The target is a TNase-like domain-containing protein from Synechococcales.

Target sequence: MTVWLALALAPLLAQANAATVLSVGDGDSLRLRRGDTQLKVRLACIDAPELRQRPEGERARQALQALLPVGSGVAVRRLATDRYGREVVELSHRGRNVNQALVARGAAFVYWAYIRGCDRQTYGRLETQARLQRLGVWATPGGLLRPWELRARSRR

Starting minibinder: MTKEQKIMEEIAYIADDQKDIEDFKEHYEKAKREGASEEDVQDLKDIINVMQEQKAVLVKALKKKMAE

Computed backbone of the complex, before any changes:
């Protein structure tokens, strides 16, 4: 009796958190399908270069597309909903944390101002390793302007 | 890039890291002055500690490269 009940619940919980990738907007923004609903999502705890930060912005978008091709199934861990109605999430694909994978490749920065809810030590370690290997944003001569700094300048 | 150019770029990154650390230290001190919760103050302290650990690893790697 008890073993059968546990097995029946496990598939239902997995489906409730499951979604399908519809599109990748930039290095930290996606649209997902969950049932009949489309979700706008923003990857939690990281900040990818803006698309206008060339070539790093497009490379970050491509890194996310490579990890999550359109049609991929993902597990969604929701941390918050932002003021624009996006779900702020960690995504997993085939048991791998996609947000962390982007940091490990140098496709995104750790967003320390908004790290709450994520594993600070793991994100920090992955970022340090990407920097030591000069991956992605860490290969840019003269240092890449942080996306949050760029946005602050654009607000006037 | 030459070895020297790579070293100079890493120095620039570390200077940016130090600027970010100082910004968080200011947030931490402000939170303490304004009576923020113990949890929020500890959160900021933990972030600063991780950032300082990252910087220390990068400085050690830079010193090794400069000695080669």
């Amino acid at each position: 009796m008890t073993v059968w009940l546990a097995l029946a619940l496990a598939p239902l919980l997995a489906q409730a958190n499951a979604a399908t990738v519809l599109s990748v907007g930039d290095g930290d923004s996606l649209r997902l399908r969950r049932g009949d609903t489309q979700l706008k999502v923003r990857l939690a705890c990281i900040d990818a270069p803006e698309l206008r930060q060339r070539p790093e912005g497009e490379r970050a978008r491509q890194a996310l597309q490579a990890l999550l091709p359109v049609g991929s199934g993902v597990a969604v861990r929701r941390l918050a909903t932002d003021r624009y109605g996006r779900e702020v999430v960690e995504l997993s694909h085939r048991g791998r944390n996609v947000n962390q994978a982007l940091v490990a490749r140098g496709a995104a920065f750790v967003y320390w101002a908004y790290i709450r809810g994520c594993d600070r030590q793991t994100y920090g370690r992955l970022e340090t390793q990407a920097r030591l290997q000069r991956l992605g944003v860490w290969a840019t001569p003269g240092g890449l302007l942080r996306p949050w700094e760029l946005r602050a300048r654009s607000r006037r | 890039m030459t070895k020297e150019q790579k070293i100079m770029e890493e120095i620039a990154y570390i200077a940016d890291d130090q600027k970010d650390i100082e910004d968080f230290k200011e947030h931490y001190e402000k939170a303490k002055r304004e009576g923020a919760s113990e949890e929020d103050v500890q959160d900021l302290k933990d972030i600063i500690n991780v950032m300082q650990e990252q910087k220390a690893v990068l400085v050690k790697a830079l010193k090794k490269k400069m000695a080669e």

Every structure and outcome here is a computer prediction, and none has been measured in a lab.

## Candidate 1: D17E and I47L

Are D17E and I47L together a good idea or a bad idea for binding?

Result: A bad idea; predicted binding drops sharply, and the starting design remains the baseline.

Before the swaps, Asp17 on the binder's first helix forms a salt bridge with target Arg131, while Ile47 on its second helix rests against target Trp112 and Ile115. Both swaps preserve chemistry but alter shape, lengthening the acid and moving the hydrophobic branch. The candidate cannot be placed reliably on the target, so there are no new contacts to inspect, and neither swap can be singled out.

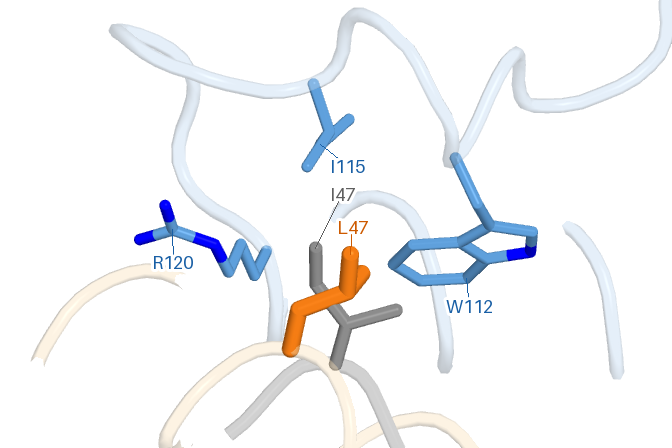
I47L beside target Trp112, Ile115 and Arg120, with the old side chain in gray, the new one in orange and target residues in blue. Only one of the repeated predictions is pictured each time, with dashes for its possible hydrogen bonds; some don't hold up in repeat predictions, and the text doesn't count them.

## Candidate 2: E9F

Does the E9F variant retain less affinity than the baseline?

Result: No, it is predicted to hold far more, and it becomes the new baseline.

On the first helix, Glu9 pairs with target Arg134, touches Pro141 and hydrogen-bonds to the backbone of Gly142. Phe9 gives up the polar interactions and lies against Pro141 and Gly142, suggesting that this target loop suits a broad, nonpolar ring better than a charge. Binder Asp20 also gains a salt bridge to target Arg146.

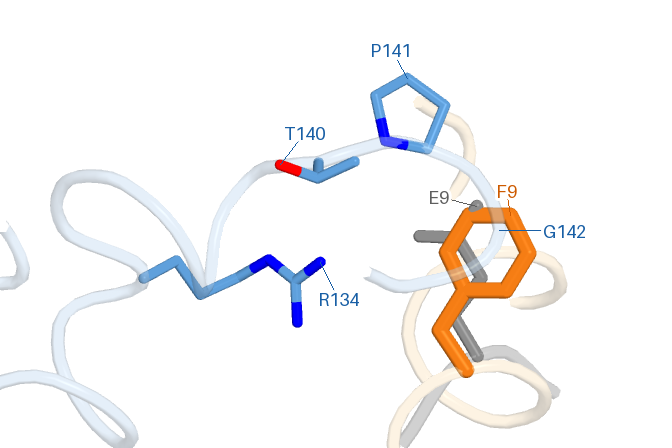
E9F with target Arg134, Thr140, Pro141 and Gly142.

## Candidate 3: D43G

Does D43G leave binding unchanged?

Result: No, modelled binding goes down a long way, and the swap is dropped.

Asp43, on the second helix, forms salt bridges with target Arg116 and Arg120. Glycine has no side chain and only grazes Arg120. Binder Glu39 picks up a bridge to Arg116, but binder Asp17 and Asp20 lose theirs to target Arg146. The cost could come from lost charge, lost bulk or glycine's tendency to loosen a helix.

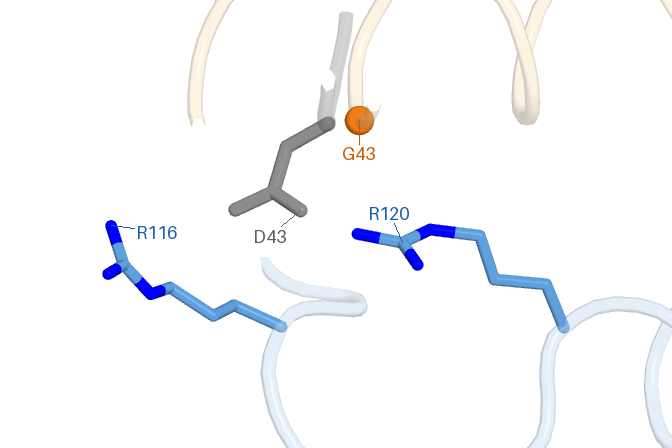
D43G next to target Arg116 and Arg120.

## Candidate 4: Y13V

Does Y13V weaken binding?

Result: Yes, the predicted loss is large, so Tyr13 stays.

This first-helix tyrosine sits against target Trp138 and Gly143 and hydrogen-bonds to the backbone of Leu144. Valine keeps only the Trp138 contact. Farther away, binder Asp20 parts from target Arg146, and binder Leu58 from target Thr128. A short, branched side chain probably cannot reach across this loop as a ring tipped with a hydroxyl can.

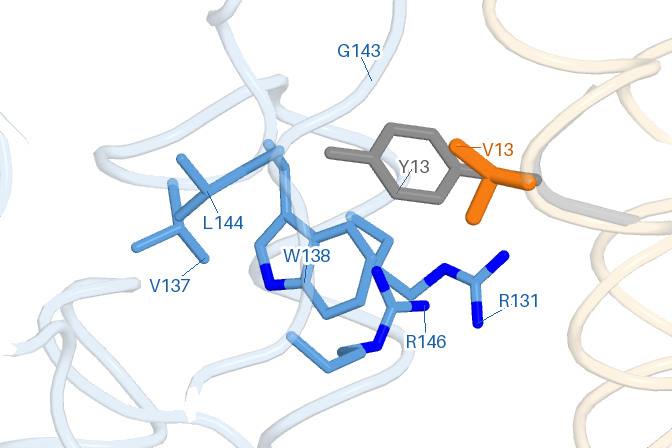
Y13V among target residues including Trp138, Gly143 and Leu144.

## Candidate 5: D16R

How about D16R: good idea or bad idea?

Result: Good idea. Computed affinity rises greatly, and D16R joins E9F in the baseline.

Asp16, on the first helix, hardly reaches target Arg146. The longer Arg16 lies along that residue and forms a salt bridge with target Glu149. This brings positive charges close together, but the packing and the new bridge appear to outweigh the repulsion.

Other contacts shift too. Binder Met1 and Phe9 now meet target Arg134 as binder Lys6 stops packing there, Phe9 trades target Gly142 for Ala139, and binder Glu10 loses a bridge to target Arg131.

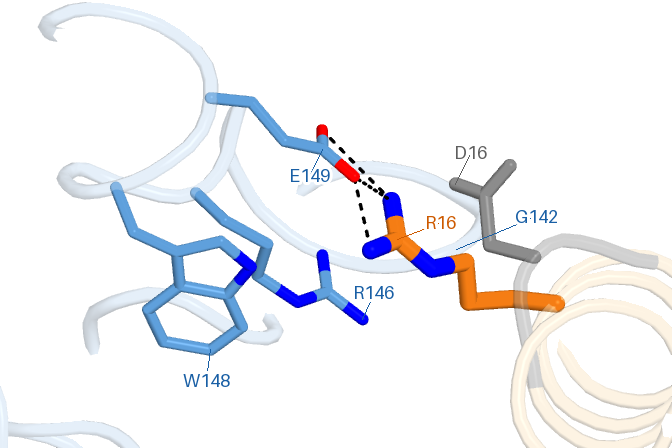
D16R with target Gly142, Arg146, Trp148 and Glu149.

## Candidate 6: D43L

Does the D43L variant hold less affinity than the baseline?

Result: No, it is predicted to retain about the same, and the baseline keeps Asp43.

Leucine cannot make aspartate's salt bridges to target Arg116 and Arg120, but it nestles against both residues, whose long side chains offer nonpolar surface as well as charge. Glycine's poor showing here therefore probably reflects lost bulk or helix stability more than lost charge alone.

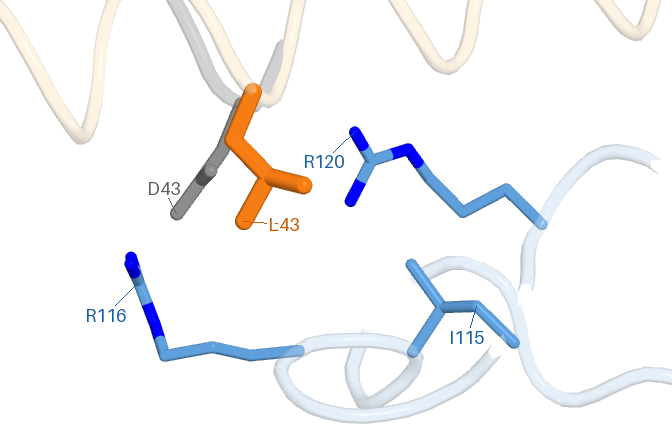
D43L beside target Ile115, Arg116 and Arg120.

## Candidate 7: E39K

Is binding unchanged by E39K?

Result: Yes, it is essentially unchanged in the prediction, and the swap is not kept.

Glu39, on the second helix, touches target Arg116 and forms a salt bridge with it. Lys39 puts a positive charge near that arginine instead. Tolerance of a full charge reversal suggests that the pairing contributes little, perhaps because water screens it.

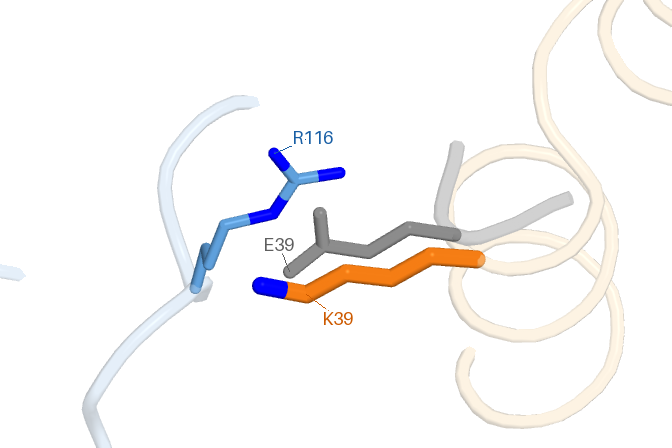
E39K near target Arg116.

## Candidate 8: Q54F

Does Q54F weaken binding?

Result: No, modelled binding looks unaffected. Gln54 stays in the baseline.

From the second helix, Gln54 touches target Gly124 and hydrogen-bonds to its backbone and to Glu127. Phenylalanine instead presses against target Gln121, Gly124 and Arg125, while binder Asp46 loses its packing and salt bridge with target Arg120. The added nonpolar contact may roughly repay what is lost.

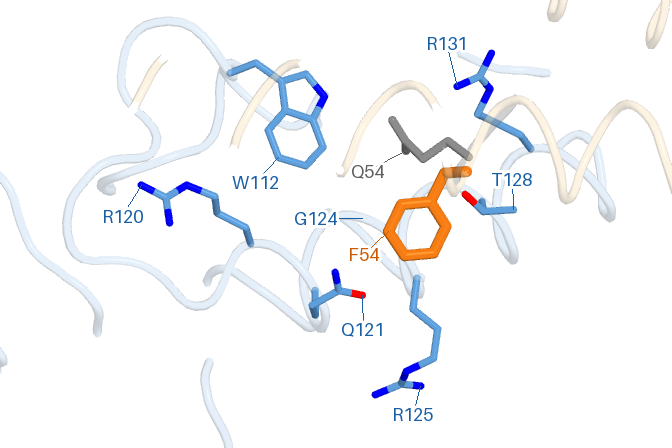
Q54F among target residues including Gln121, Gly124 and Arg125.

## Candidate 9: D17K

Is D17K a good idea or a bad one?

Result: Neither, really. Predicted binding holds steady, and so does the baseline.

Binder Asp17 pairs with target Arg131. Lysine faces that arginine with a like charge, but finds its own salt bridge with target Glu127. With both an acid and a base within reach, this position seems able to find a partner for either charge.

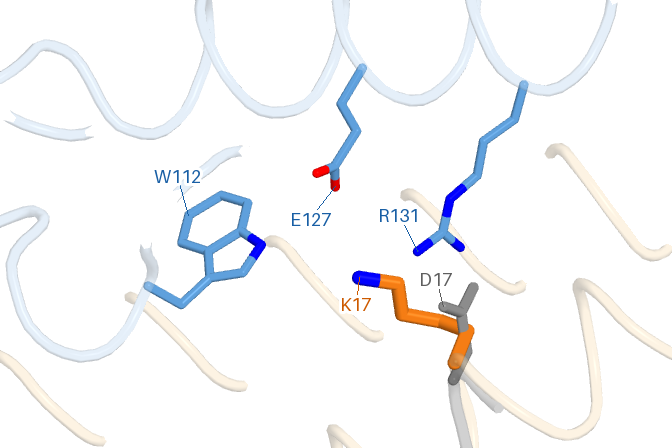
D17K with target Trp112, Glu127 and Arg131.

## Candidate 10: K19R

Does the K19R variant retain less affinity than the baseline?

Result: No, its computed affinity is about the same, and Lys19 stays.

This first-helix lysine only brushes target Glu149, whereas arginine forms a salt bridge with it. Binder Arg16 already pairs with that glutamate, which may be why another positive partner adds so little.

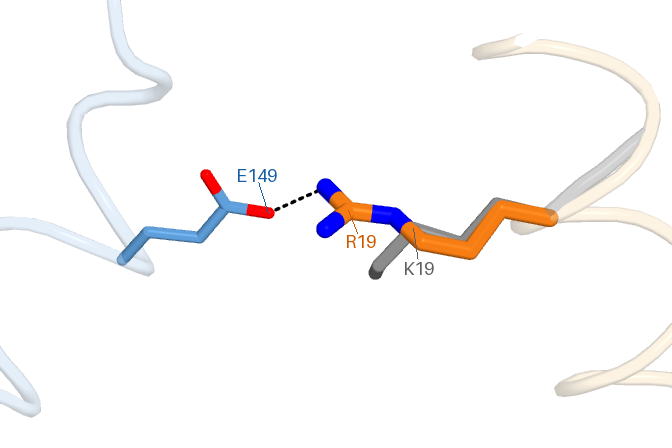
K19R near target Glu149.

## Candidate 11: V57T

Does V57T leave binding unchanged?

Result: Yes, as far as the prediction shows. The swap is not carried forward.

Val57, on the second helix, leans on target Thr128, and threonine does likewise. The two side chains have nearly the same branched shape, with a hydroxyl replacing a methyl, so shape may matter more than polarity at this contact.

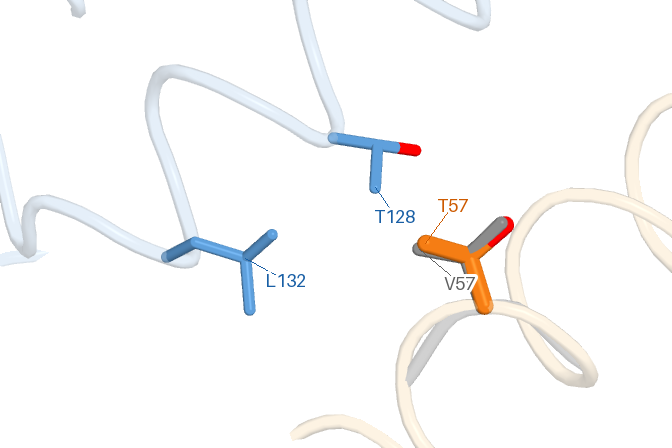
V57T beside target Thr128 and Leu132.

## Candidate 12: R16V

Does R16V weaken binding?

Result: Yes, predicted binding falls, and the baseline keeps Arg16.

Valine loses the salt bridge to target Glu149 and makes only glancing contact with Arg146. Binder Met1 and Phe9 also let go of target Arg134, and gains elsewhere, such as binder Tyr13 against target Gly143, apparently do not compensate. Aspartate and valine are both short and both trail arginine, which points to reach, possibly together with positive charge, as the useful property.

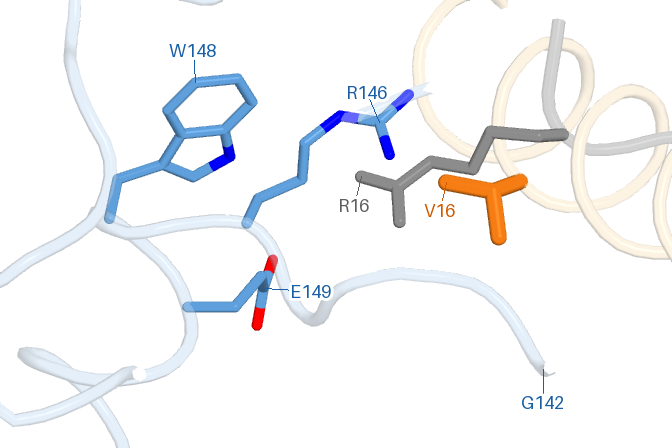
R16V with target Gly142, Arg146, Trp148 and Glu149.

## Candidate 13: E53Q

What about E53Q: good or bad for binding?

Result: Neither. Modelled binding stays level, and Glu53 remains.

Glutamate and glutamine at this second-helix position both hydrogen-bond to target Gln121. An amide can serve that neutral partner much as an acid does, so the negative charge looks dispensable.

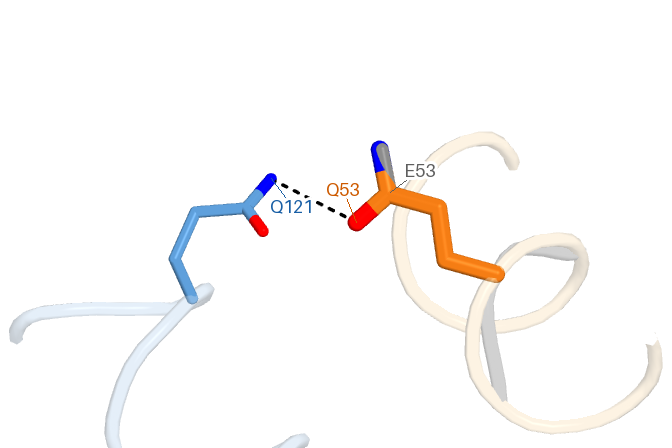
E53Q next to target Gln121.

## Candidate 14: E10L and D43L

Does the variant with E10L and D43L retain less affinity than the baseline?

Result: No, it is predicted to hold more. Both swaps join E9F and D16R in the baseline.

Leu43 again replaces salt bridges with packing against target Arg116 and Arg120. On the first helix, Leu10 only skims target Leu132, just as Glu10 does. Since D43L alone makes little difference on the same baseline, the gain seems to need E10L, by itself or in combination. The contacts do not explain why.

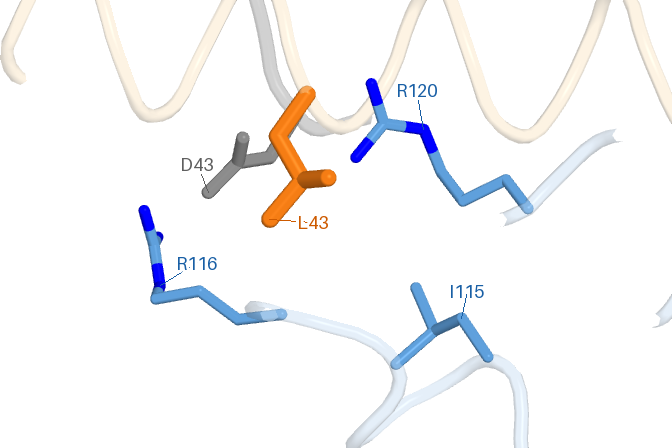
D43L, one swap of this pair, with target Ile115, Arg116 and Arg120.

## Candidate 15: F24K and Q54S

Do F24K and Q54S leave binding unchanged?

Result: Yes, computed binding is about the same, and neither swap is kept.

Phe24, on the first helix, rests on target Trp112 and Ala113, while lysine finds no lasting contact. Binder Ser54 keeps glutamine's hydrogen bond to target Thr128 but no longer reaches Gly124 or Glu127. These losses cost surprisingly little. One possibility is that binder Ile47, Val50 and Met51 cover Trp112 well enough without the ring.

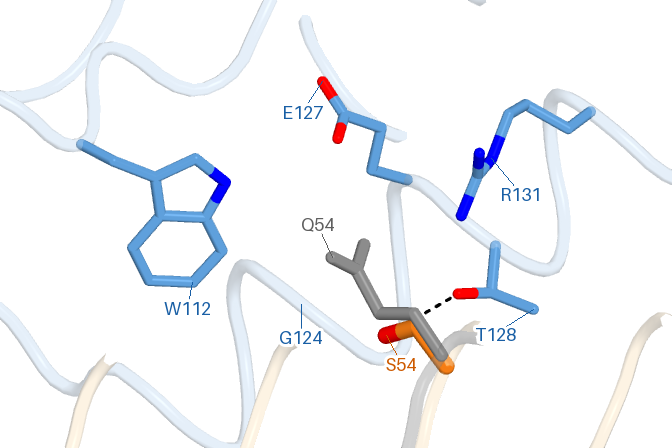
Q54S among target residues including Gly124, Glu127 and Thr128.

## Candidate 16: D46E and E53D

Do D46E and E53D weaken binding?

Result: No, predicted binding looks unaffected, and the baseline stands.

Both second-helix swaps keep the charge and change the length. Glu46 preserves the packing and salt bridge that Asp46 makes with target Arg120. The shorter Asp53 loses the hydrogen bond to target Gln121, while binder Glu39 gains a bridge to target Arg116. The lost bond is probably either minor or offset by the other changes.

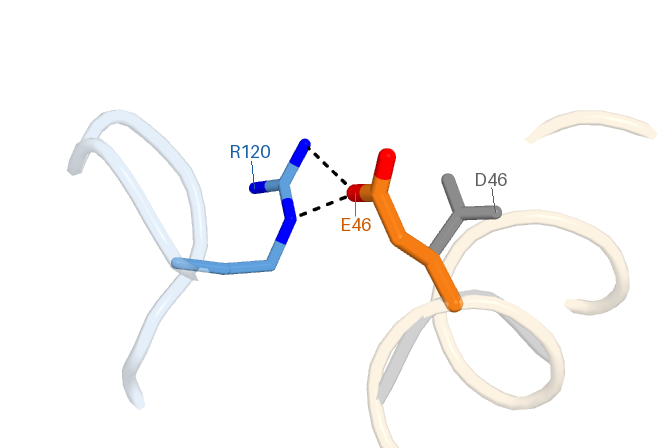
D46E beside target Arg120.

## Candidate 17: F9E and R16E

Are F9E and R16E a good idea or a bad idea?

Result: A bad idea; modelled binding drops steeply, and both swaps are discarded.

Binder Phe9 spans target Arg134, Ala139, Thr140 and Pro141, whereas Glu9 holds only Arg134, through packing and a salt bridge. Binder Glu16 pairs with target Arg146 but gives up arginine's packing there and its bridge to Glu149. Binder Ala12 also comes away from target Pro141. The blame cannot be divided between the swaps, though the loss agrees with the earlier gains from replacing an acid at each position.

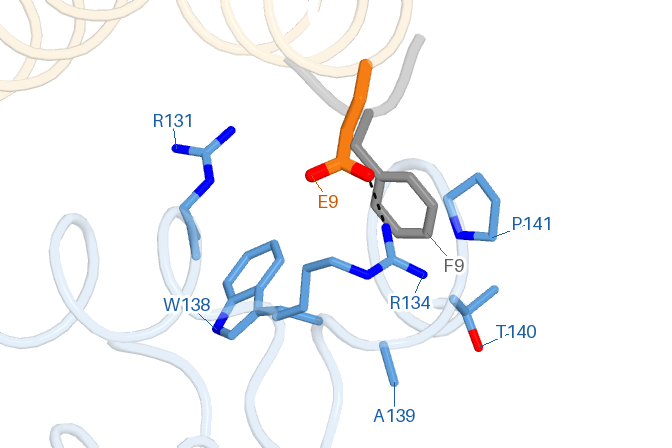
F9E with target residues including Arg134, Ala139, Thr140 and Pro141.

## What this target wants from a binder

The best design overall is candidate 14, which carries E9F, E10L, D16R and D43L. It is predicted to bind far better than the start, and its interface is modelled with confidence.

Final sequence: MTKEQKIMFLIAYIARDQKDIEDFKEHYEKAKREGASEEDVQLLKDIINVMQEQKAVLVKALKKKMAE

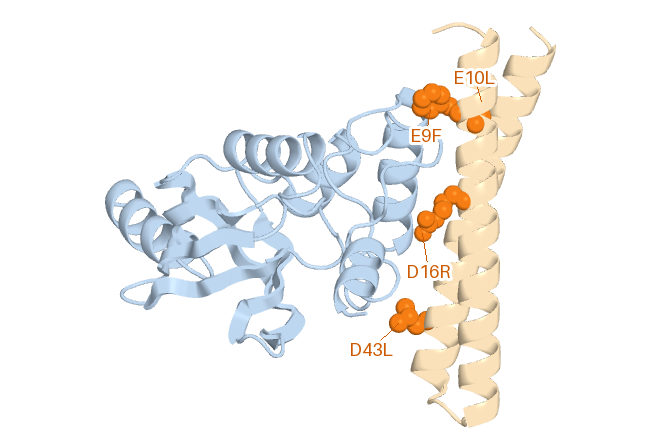
The whole final complex, with the target in pale blue, the binder in pale orange and the side chains from E9F, E10L, D16R and D43L as orange spheres.

The predictions favor large side chains on the binder's first helix, facing the target's stretch from Arg134 to Glu149. That means a phenylalanine ring at position 9 against the loop around target Pro141, a tyrosine at 13 to pack on target Trp138 and hydrogen-bond to nearby backbone, and a long, positive arginine at 16 to reach target Arg146 and Glu149.

On the second helix, they favor a side chain at 43 that can meet target Arg116 and Arg120. Aspartate and leucine both serve, and the best combination has leucine at both 10 and 43. Binder Ile47, Val50 and Met51 supply hydrophobic cover for target Trp112, although none is tested alone. Binder positions 19, 24, 39, 46, 53, 54 and 57 tolerate the swaps tried, and 17 accepts lysine.

The predictions disfavor glutamate at 9, valine at 13, an acid or valine at 16, glycine at 43, and D17E combined with I47L. Although this target surface is rich in arginine, adding or removing a salt bridge often changes little, and side chains with the size and reach to pack against it tend to fare better in the models.